Nanobody mutations against an SRCR domain-containing protein

The target is an SRCR domain-containing protein from Pseudidiomarina salinarum, possibly a single domain of it: MNGRGYQLSLRPWRWTQLPATVWGVDSDTAVWVQLDDLDQCGWRTEAPILMTPWCAVFRVSNGGAQRRWLWFWRAWMSESDYRRLSRLLCLWREHR

The starting nanobody, numbered sequentially along its chain: QVQLVESGGGLVQAGGSLRLSCAASGSISSLNIMGWYRQAPGKERELVAAITSLGFTDYADSVKGRFTISRDNAKNTVYLQMNSLKPEDTAVYYCNFDQPPDPYVSVDADDYWGKGTPVTVSS

All structures and binding changes here are a model's predictions for each variant, not measurements.

Q: The binder's Asn32 in CDR1 grazes target Trp71, and its Pro100 in CDR3 rests on target Trp71 and Trp73. What follows from Asn32 to Tyr with Pro100 to Thr?

A: Computed binding drops sharply against the starting design, the first reference. Tyr32 adds no contact, and Thr100 keeps only Trp73. Proline's rigid ring may help hold the loop against both tryptophans.

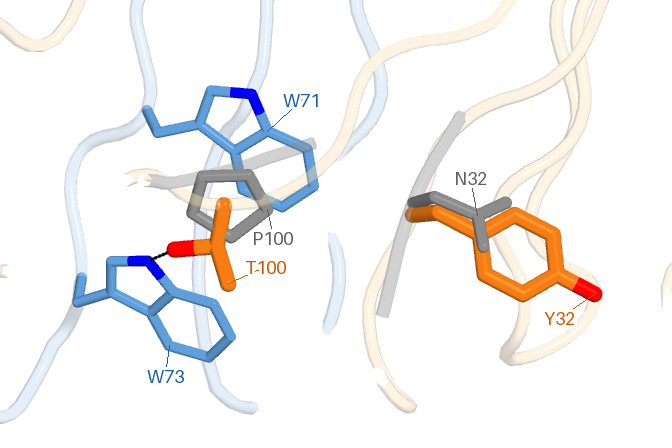
Pro100 to Thr and Asn32 to Tyr near target Trp71 and Trp73, with old side chains gray, new ones orange and target residues blue. Dashes in these pictures mark polar contacts in a single prediction; only those that persist from model to model count as bonds in the text.

Q: In CDR2, binder Phe56 lies against target Thr52 and Pro53. How does Phe56 to Tyr fare alongside Pro100 to Leu, at the tryptophan pair?

A: The modelled interaction gets much weaker. Tyr56 keeps both contacts, but Leu100 reaches only Trp71, which makes position 100 the likelier cause.

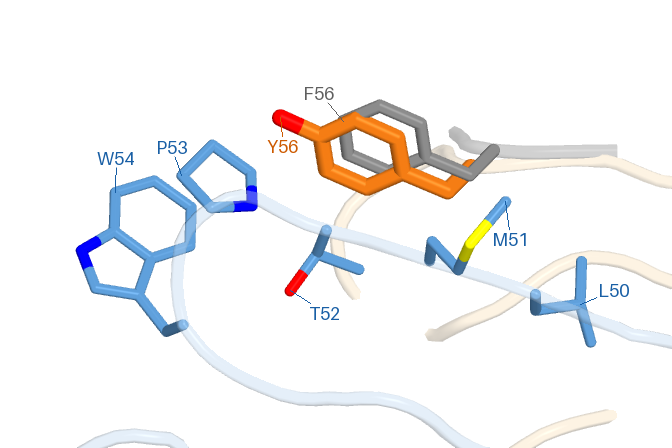
Phe56 to Tyr beside target Thr52, Pro53 and Trp54.

Q: Binder Asp58 in CDR2 forms salt bridges with target Arg93 and Arg96, hydrogen-bonds to the Ile49 backbone and touches Pro48 and Leu50. Binder Tyr104 in CDR3 meets target Trp15. What about Asp58 to Ala and Tyr104 to Gly?

A: By the model, this variant is far less likely to bind, and it cannot be placed reliably. Alanine offers neither a charge nor a side-chain hydrogen bond, and glycine has no ring, so both losses may matter.

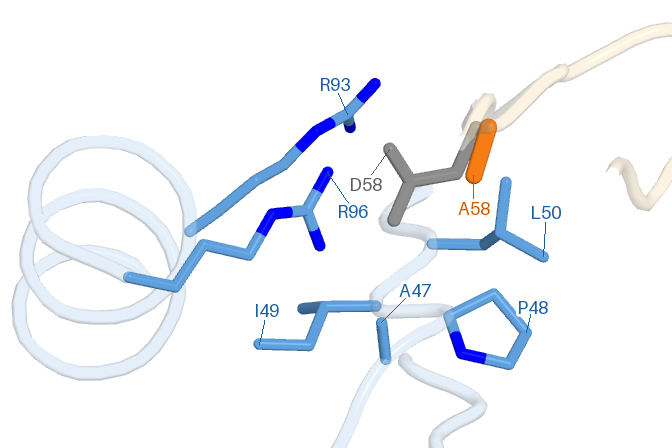
Asp58 to Ala, overlaid on the earlier pose, near target Ile49, Arg93 and Arg96.

Q: The binder's CDR3 residues Asp98 and Asp111 both touch target Trp69. Asp98 hydrogen-bonds to target Trp71, while Asp111 hydrogen-bonds to Trp69 and forms a salt bridge with Arg59. What do Asp98 to Leu and Asp111 to Met do?

A: They are expected to reduce affinity greatly, and no dependable pose emerges. Hydrophobic side chains cannot supply those polar links, though the two effects cannot be separated.

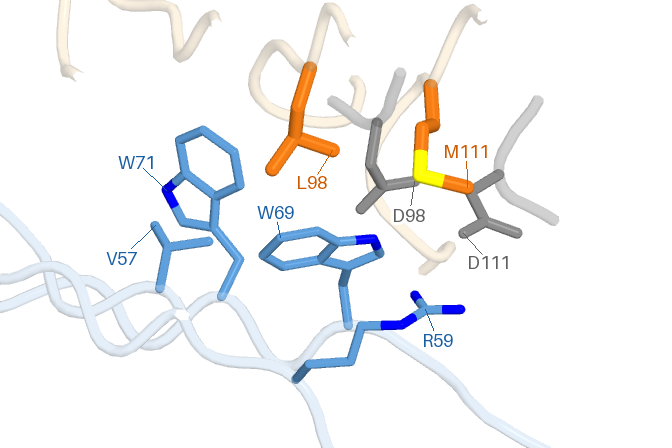
Asp98 to Leu and Asp111 to Met near target Arg59, Trp69 and Trp71.

Q: Binder Gln99 only brushes target Trp71, next to Pro100 on the tryptophan pair. What comes of Gln99 to Lys with Pro100 to Ile?

A: Computed binding goes down steeply. The binder shifts, Lys99 finds no lasting partner, and Ile100 holds only Trp71. New contacts elsewhere in CDR3 apparently cannot compensate.

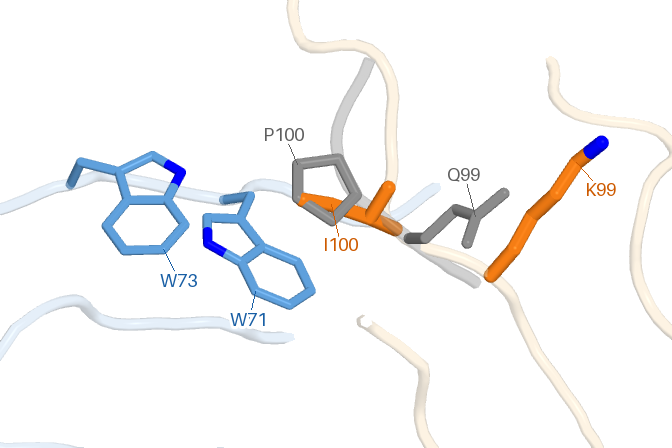
Pro100 to Ile and Gln99 to Lys near target Trp71 and Trp73.

Q: Beside the binder's arginine-pairing Asp58, its Tyr59 makes a backbone hydrogen bond to target Arg96. How do Asp58 to Ile and Tyr59 to Gln turn out?

A: The modelled interaction is far weaker, with no trustworthy placement. Glutamine could in principle keep a backbone bond, so the lost charge at 58 is the stronger suspect.

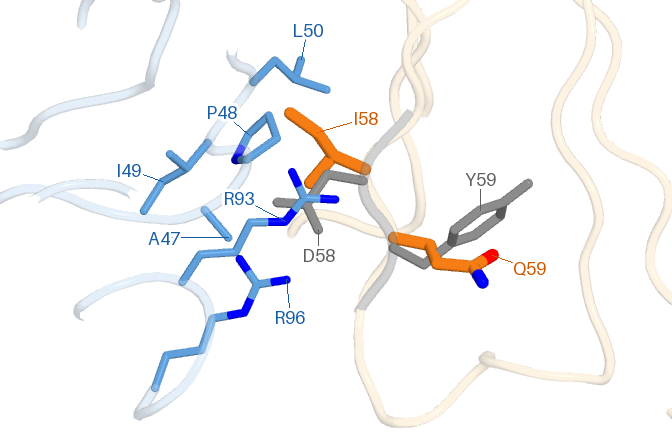
Asp58 to Ile and Tyr59 to Gln, overlaid on the earlier pose, near target Ile49, Arg93 and Arg96.

Q: Binder Thr52 in CDR2 touches target Leu50, and binder Val107 in CDR3 has no consistent contact. What is the effect of Thr52 to Leu with Val107 to Thr?

A: Computed binding goes up, and this design becomes the reference. Leu52 keeps Leu50 and also reaches target Val57 and Trp71, while Thr107 stays unengaged. The longer nonpolar side chain probably fills this hydrophobic patch better, although the mutations are not tested singly.

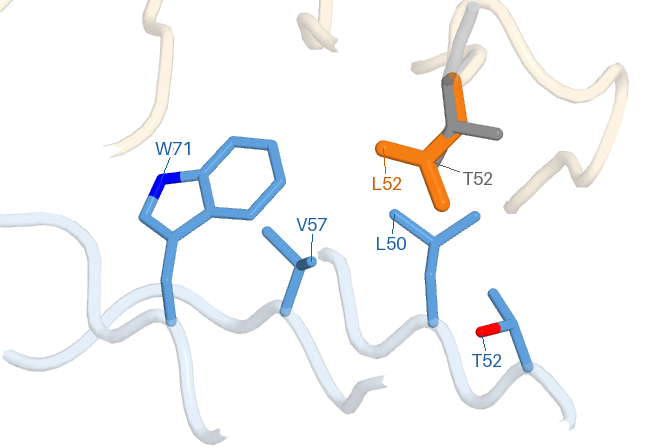
Thr52 to Leu among target Leu50, Val57 and Trp71.

Q: Binder Phe56 now touches only target Thr52, and binder Thr57 hydrogen-bonds through its backbone to target Arg93. What happens with Phe56 to Met and Thr57 to Glu?

A: The variant is less likely to bind, by the model. Both contacts survive, but Glu57 gains no salt bridge, and binder Asp58 stops packing against Arg93. These small changes do not clearly explain the decline.

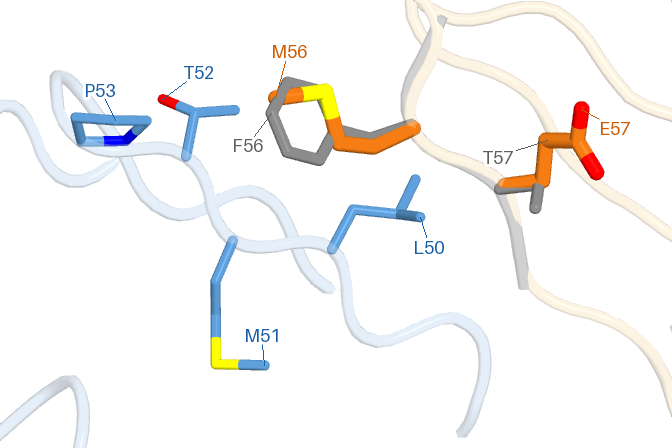
Phe56 to Met and Thr57 to Glu, with target Leu50, Thr52 and Pro53.

Q: Binder Ile33 in CDR1 sits against target Leu50, Trp69 and Trp71, and Asp58 bridges the target's two arginines. Where do Ile33 to Trp and Asp58 to Leu lead?

A: A large loss of affinity is expected, and the pose becomes uncertain. Tryptophan may crowd the patch, while leucine cannot pair with arginine.

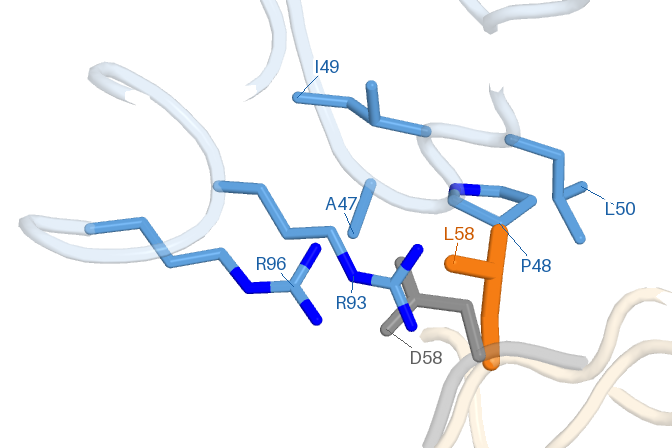
Asp58 to Leu, overlaid on the earlier pose, near target Ile49, Arg93 and Arg96.

Q: Binder Pro100 contacts both tryptophans, and Asp111 links to target Arg59 and Trp69. What about Pro100 to Arg with Asp111 to Gly?

A: The modelled interaction gets weaker. Arg100 still touches Trp71 and Trp73, as its long, flat-ended side chain allows, but Gly111 loses hold of the target. The missing salt bridge and hydrogen bond plausibly contribute.

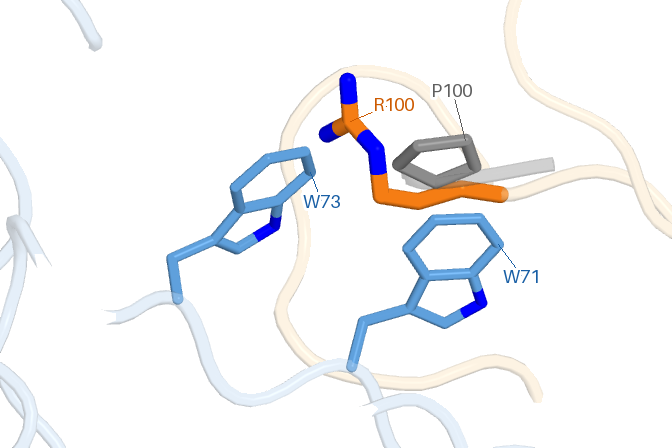
Pro100 to Arg beside target Trp71 and Trp73.

Q: Binder Leu52 spans target Leu50, Val57 and Trp71, and Phe56 touches target Thr52. How do Leu52 to Thr and Phe56 to Tyr compare?

A: Computed binding goes down. Tyr56 adds target Pro53, but the restored threonine reaches only Leu50. Since binder Thr107 is still present, this supports leucine as the source of the earlier gain, without proving it.

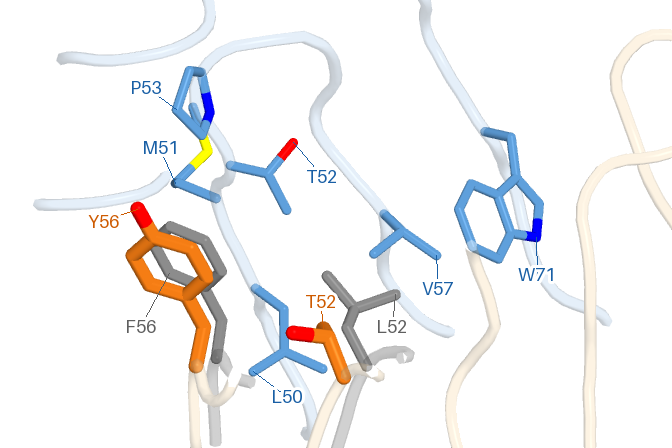
Phe56 to Tyr and Leu52 to Thr near target Leu50, Pro53, Val57 and Trp71.

Q: With binder Asn32 at the edge of target Trp71 and Pro100 on the tryptophan pair, what do Asn32 to Tyr and Pro100 to Lys give?

A: Binding becomes much less likely in the model. The pose moves, Tyr32 has no stable contact, and Lys100 only skims Trp71. Flexible lysine seems a poor substitute for proline's compact ring.

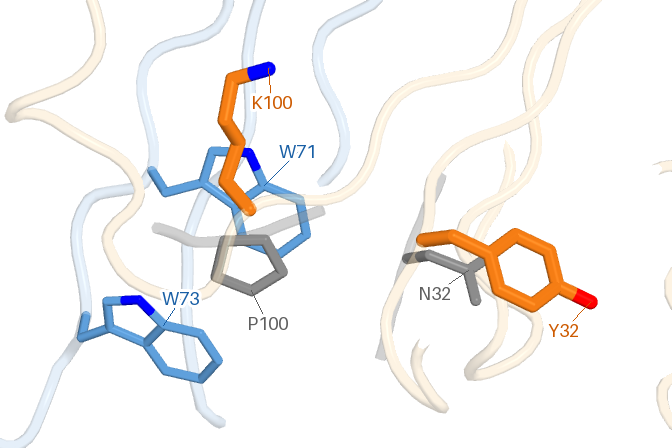
Pro100 to Lys and Asn32 to Tyr near target Trp71 and Trp73.

Q: Binder Leu52 occupies the hydrophobic patch, and Asp111 pairs with target Arg59. What results from Leu52 to Arg and Asp111 to Tyr?

A: The modelled interaction weakens greatly, and no reliable arrangement is found. Putting a charge among nonpolar residues while removing a salt bridge is probably costly on both counts.

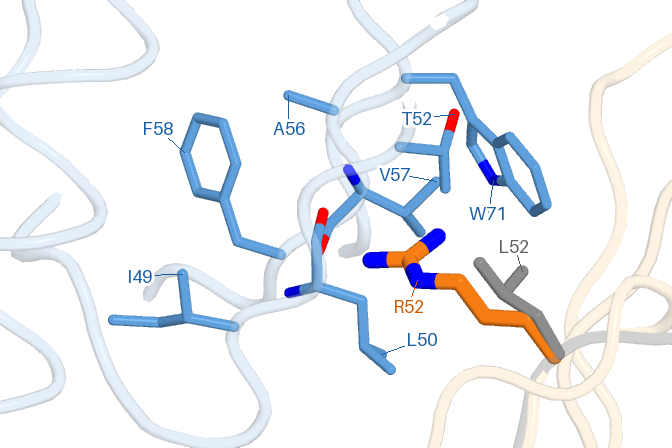
Leu52 to Arg, overlaid on the earlier pose, near target Leu50, Val57 and Trp71.

Q: Binder Asp58 engages target Arg93 and Arg96, and Tyr104 now rests on target Trp13. What does a step with Asp58 to Asn and Tyr104 to Ala show?

A: Computed binding falls a long way. Asn58 keeps Pro48, Leu50 and the bond to the Ile49 backbone, yet loses both salt bridges, suggesting that shape without charge is insufficient. Ala104 also loses Trp13 and may share the blame.

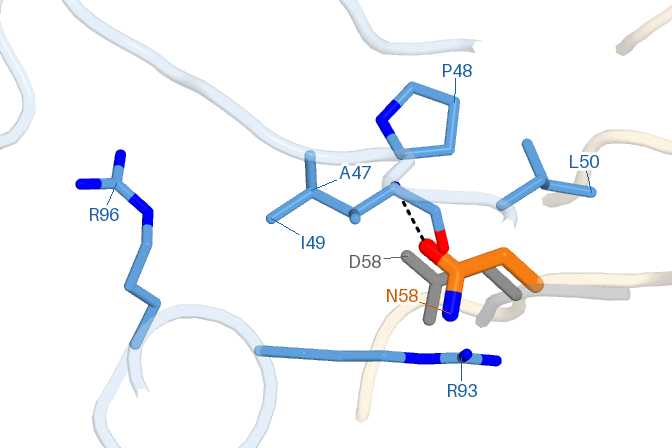
Asp58 to Asn near target Pro48, Ile49, Leu50, Arg93 and Arg96.

Q: Binder Gln99 lightly touches target Trp71, and Pro100 meets both Trp71 and Trp73. How does Gln99 to Lys fare with Pro100 to Val?

A: The pair is expected to reduce affinity. Lys99 is unengaged, Val100 keeps only Trp71, and a shift in pose takes binder Leu52 off target Leu50 and Trp71. Changes in this loop may therefore disturb CDR2 as well.

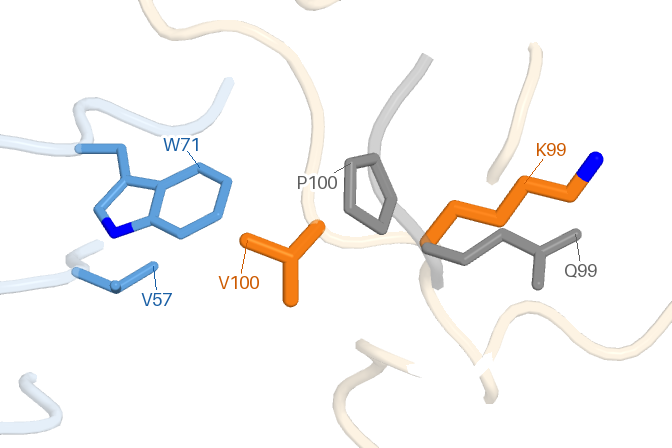
Pro100 to Val and Gln99 to Lys near target Val57 and Trp71, with the old binder overlaid on the new pose.

Q: Binder Leu52 and Pro100 both contact target Trp71, with Leu52 also on Leu50 and Val57 and Pro100 on Trp73. What follows from Leu52 to Phe and Pro100 to Ile?

A: The model finds binding far less likely. In a shifted pose, Phe52 lies on target Pro48, Ile49 and Leu50, and Ile100 on Trp69 and Trp71. Phenylalanine may be too bulky for leucine's niche, but losing proline could also explain the result.

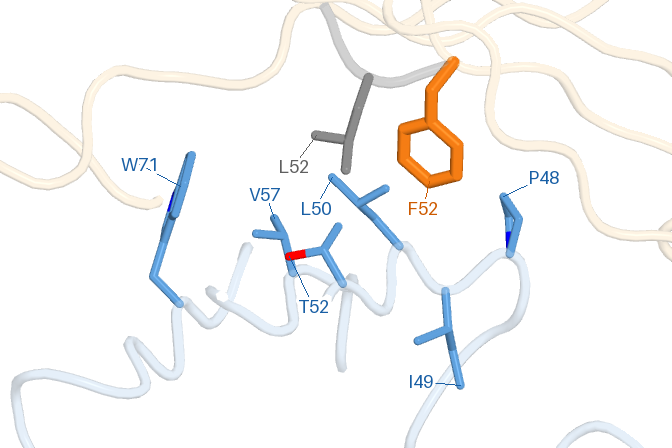
Leu52 to Phe among target Pro48, Ile49, Leu50, Val57 and Trp71.

Q: Binder Asp98 touches target Trp69 and hydrogen-bonds to Trp71, while Tyr104 lies on target Trp13. What do Asp98 to Ala and Tyr104 to Phe bring?

A: The modelled interaction gets stronger, making this the new reference. Ala98 keeps Trp69 but gives up the hydrogen bond. Phe104 touches target Trp13 and Trp73 and makes a backbone hydrogen bond to Trp76, while binder Tyr37 and Asn96 gain hydrogen bonds to target Arg59. Shedding a charge and a hydroxyl may let CDR3 settle against the tryptophans, though neither mutation can be credited alone.

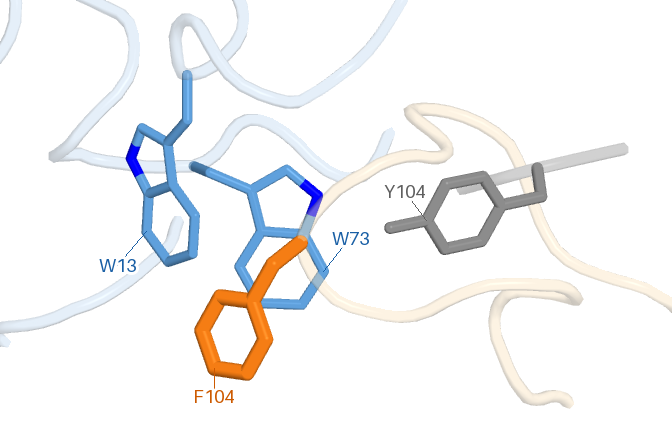
Tyr104 to Phe beside target Trp13 and Trp73, with the old binder overlaid on the new pose.

The best design overall carries Thr52 to Leu, Asp98 to Ala, Tyr104 to Phe and Val107 to Thr. It is predicted to bind far better than the start, with a confidently modelled interface: QVQLVESGGGLVQAGGSLRLSCAASGSISSLNIMGWYRQAPGKERELVAAILSLGFTDYADSVKGRFTISRDNAKNTVYLQMNSLKPEDTAVYYCNFAQPPDPFVSTDADDYWGKGTPVTVSS

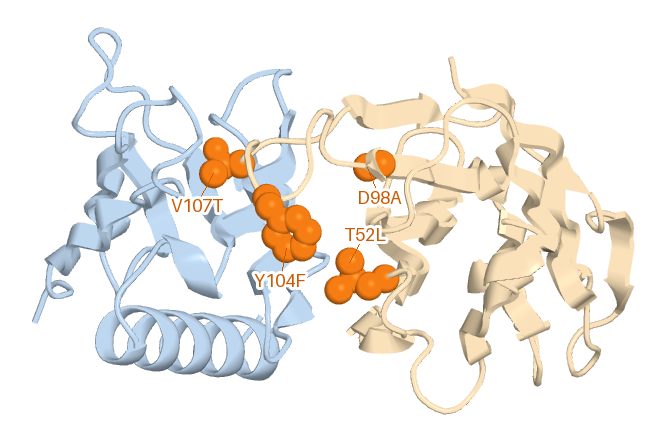
The whole final complex, with the target pale blue, the binder pale orange and side chains that differ from the start as orange spheres.

Q: What does this target want from a binder?

A: The predictions favor nonpolar packing on its hydrophobic strands, flanked by acids that meet its arginines. On the binder, that means a medium-sized aliphatic residue such as Leu52 against target Leu50, Val57 and Trp71, with Ile33 on target Leu50 and Trp69. Binder Asp58 pairs with target Arg93 and Arg96, and binder Asp111 with target Arg59.

Along the target's tryptophans, the favored CDR3 has a small Ala98, a rigid Pro100 and an aromatic Phe104. In the best design, binder Thr107 also joins in, bonding backbone to backbone with target Trp71 and touching Phe72 and Trp76.

The predictions argue against neutralizing binder positions 58 or 111, replacing Pro100, putting a charged or bulky residue at 52, or stripping the ring from 104. Because every step changes two residues, these preferences for individual positions remain inferences.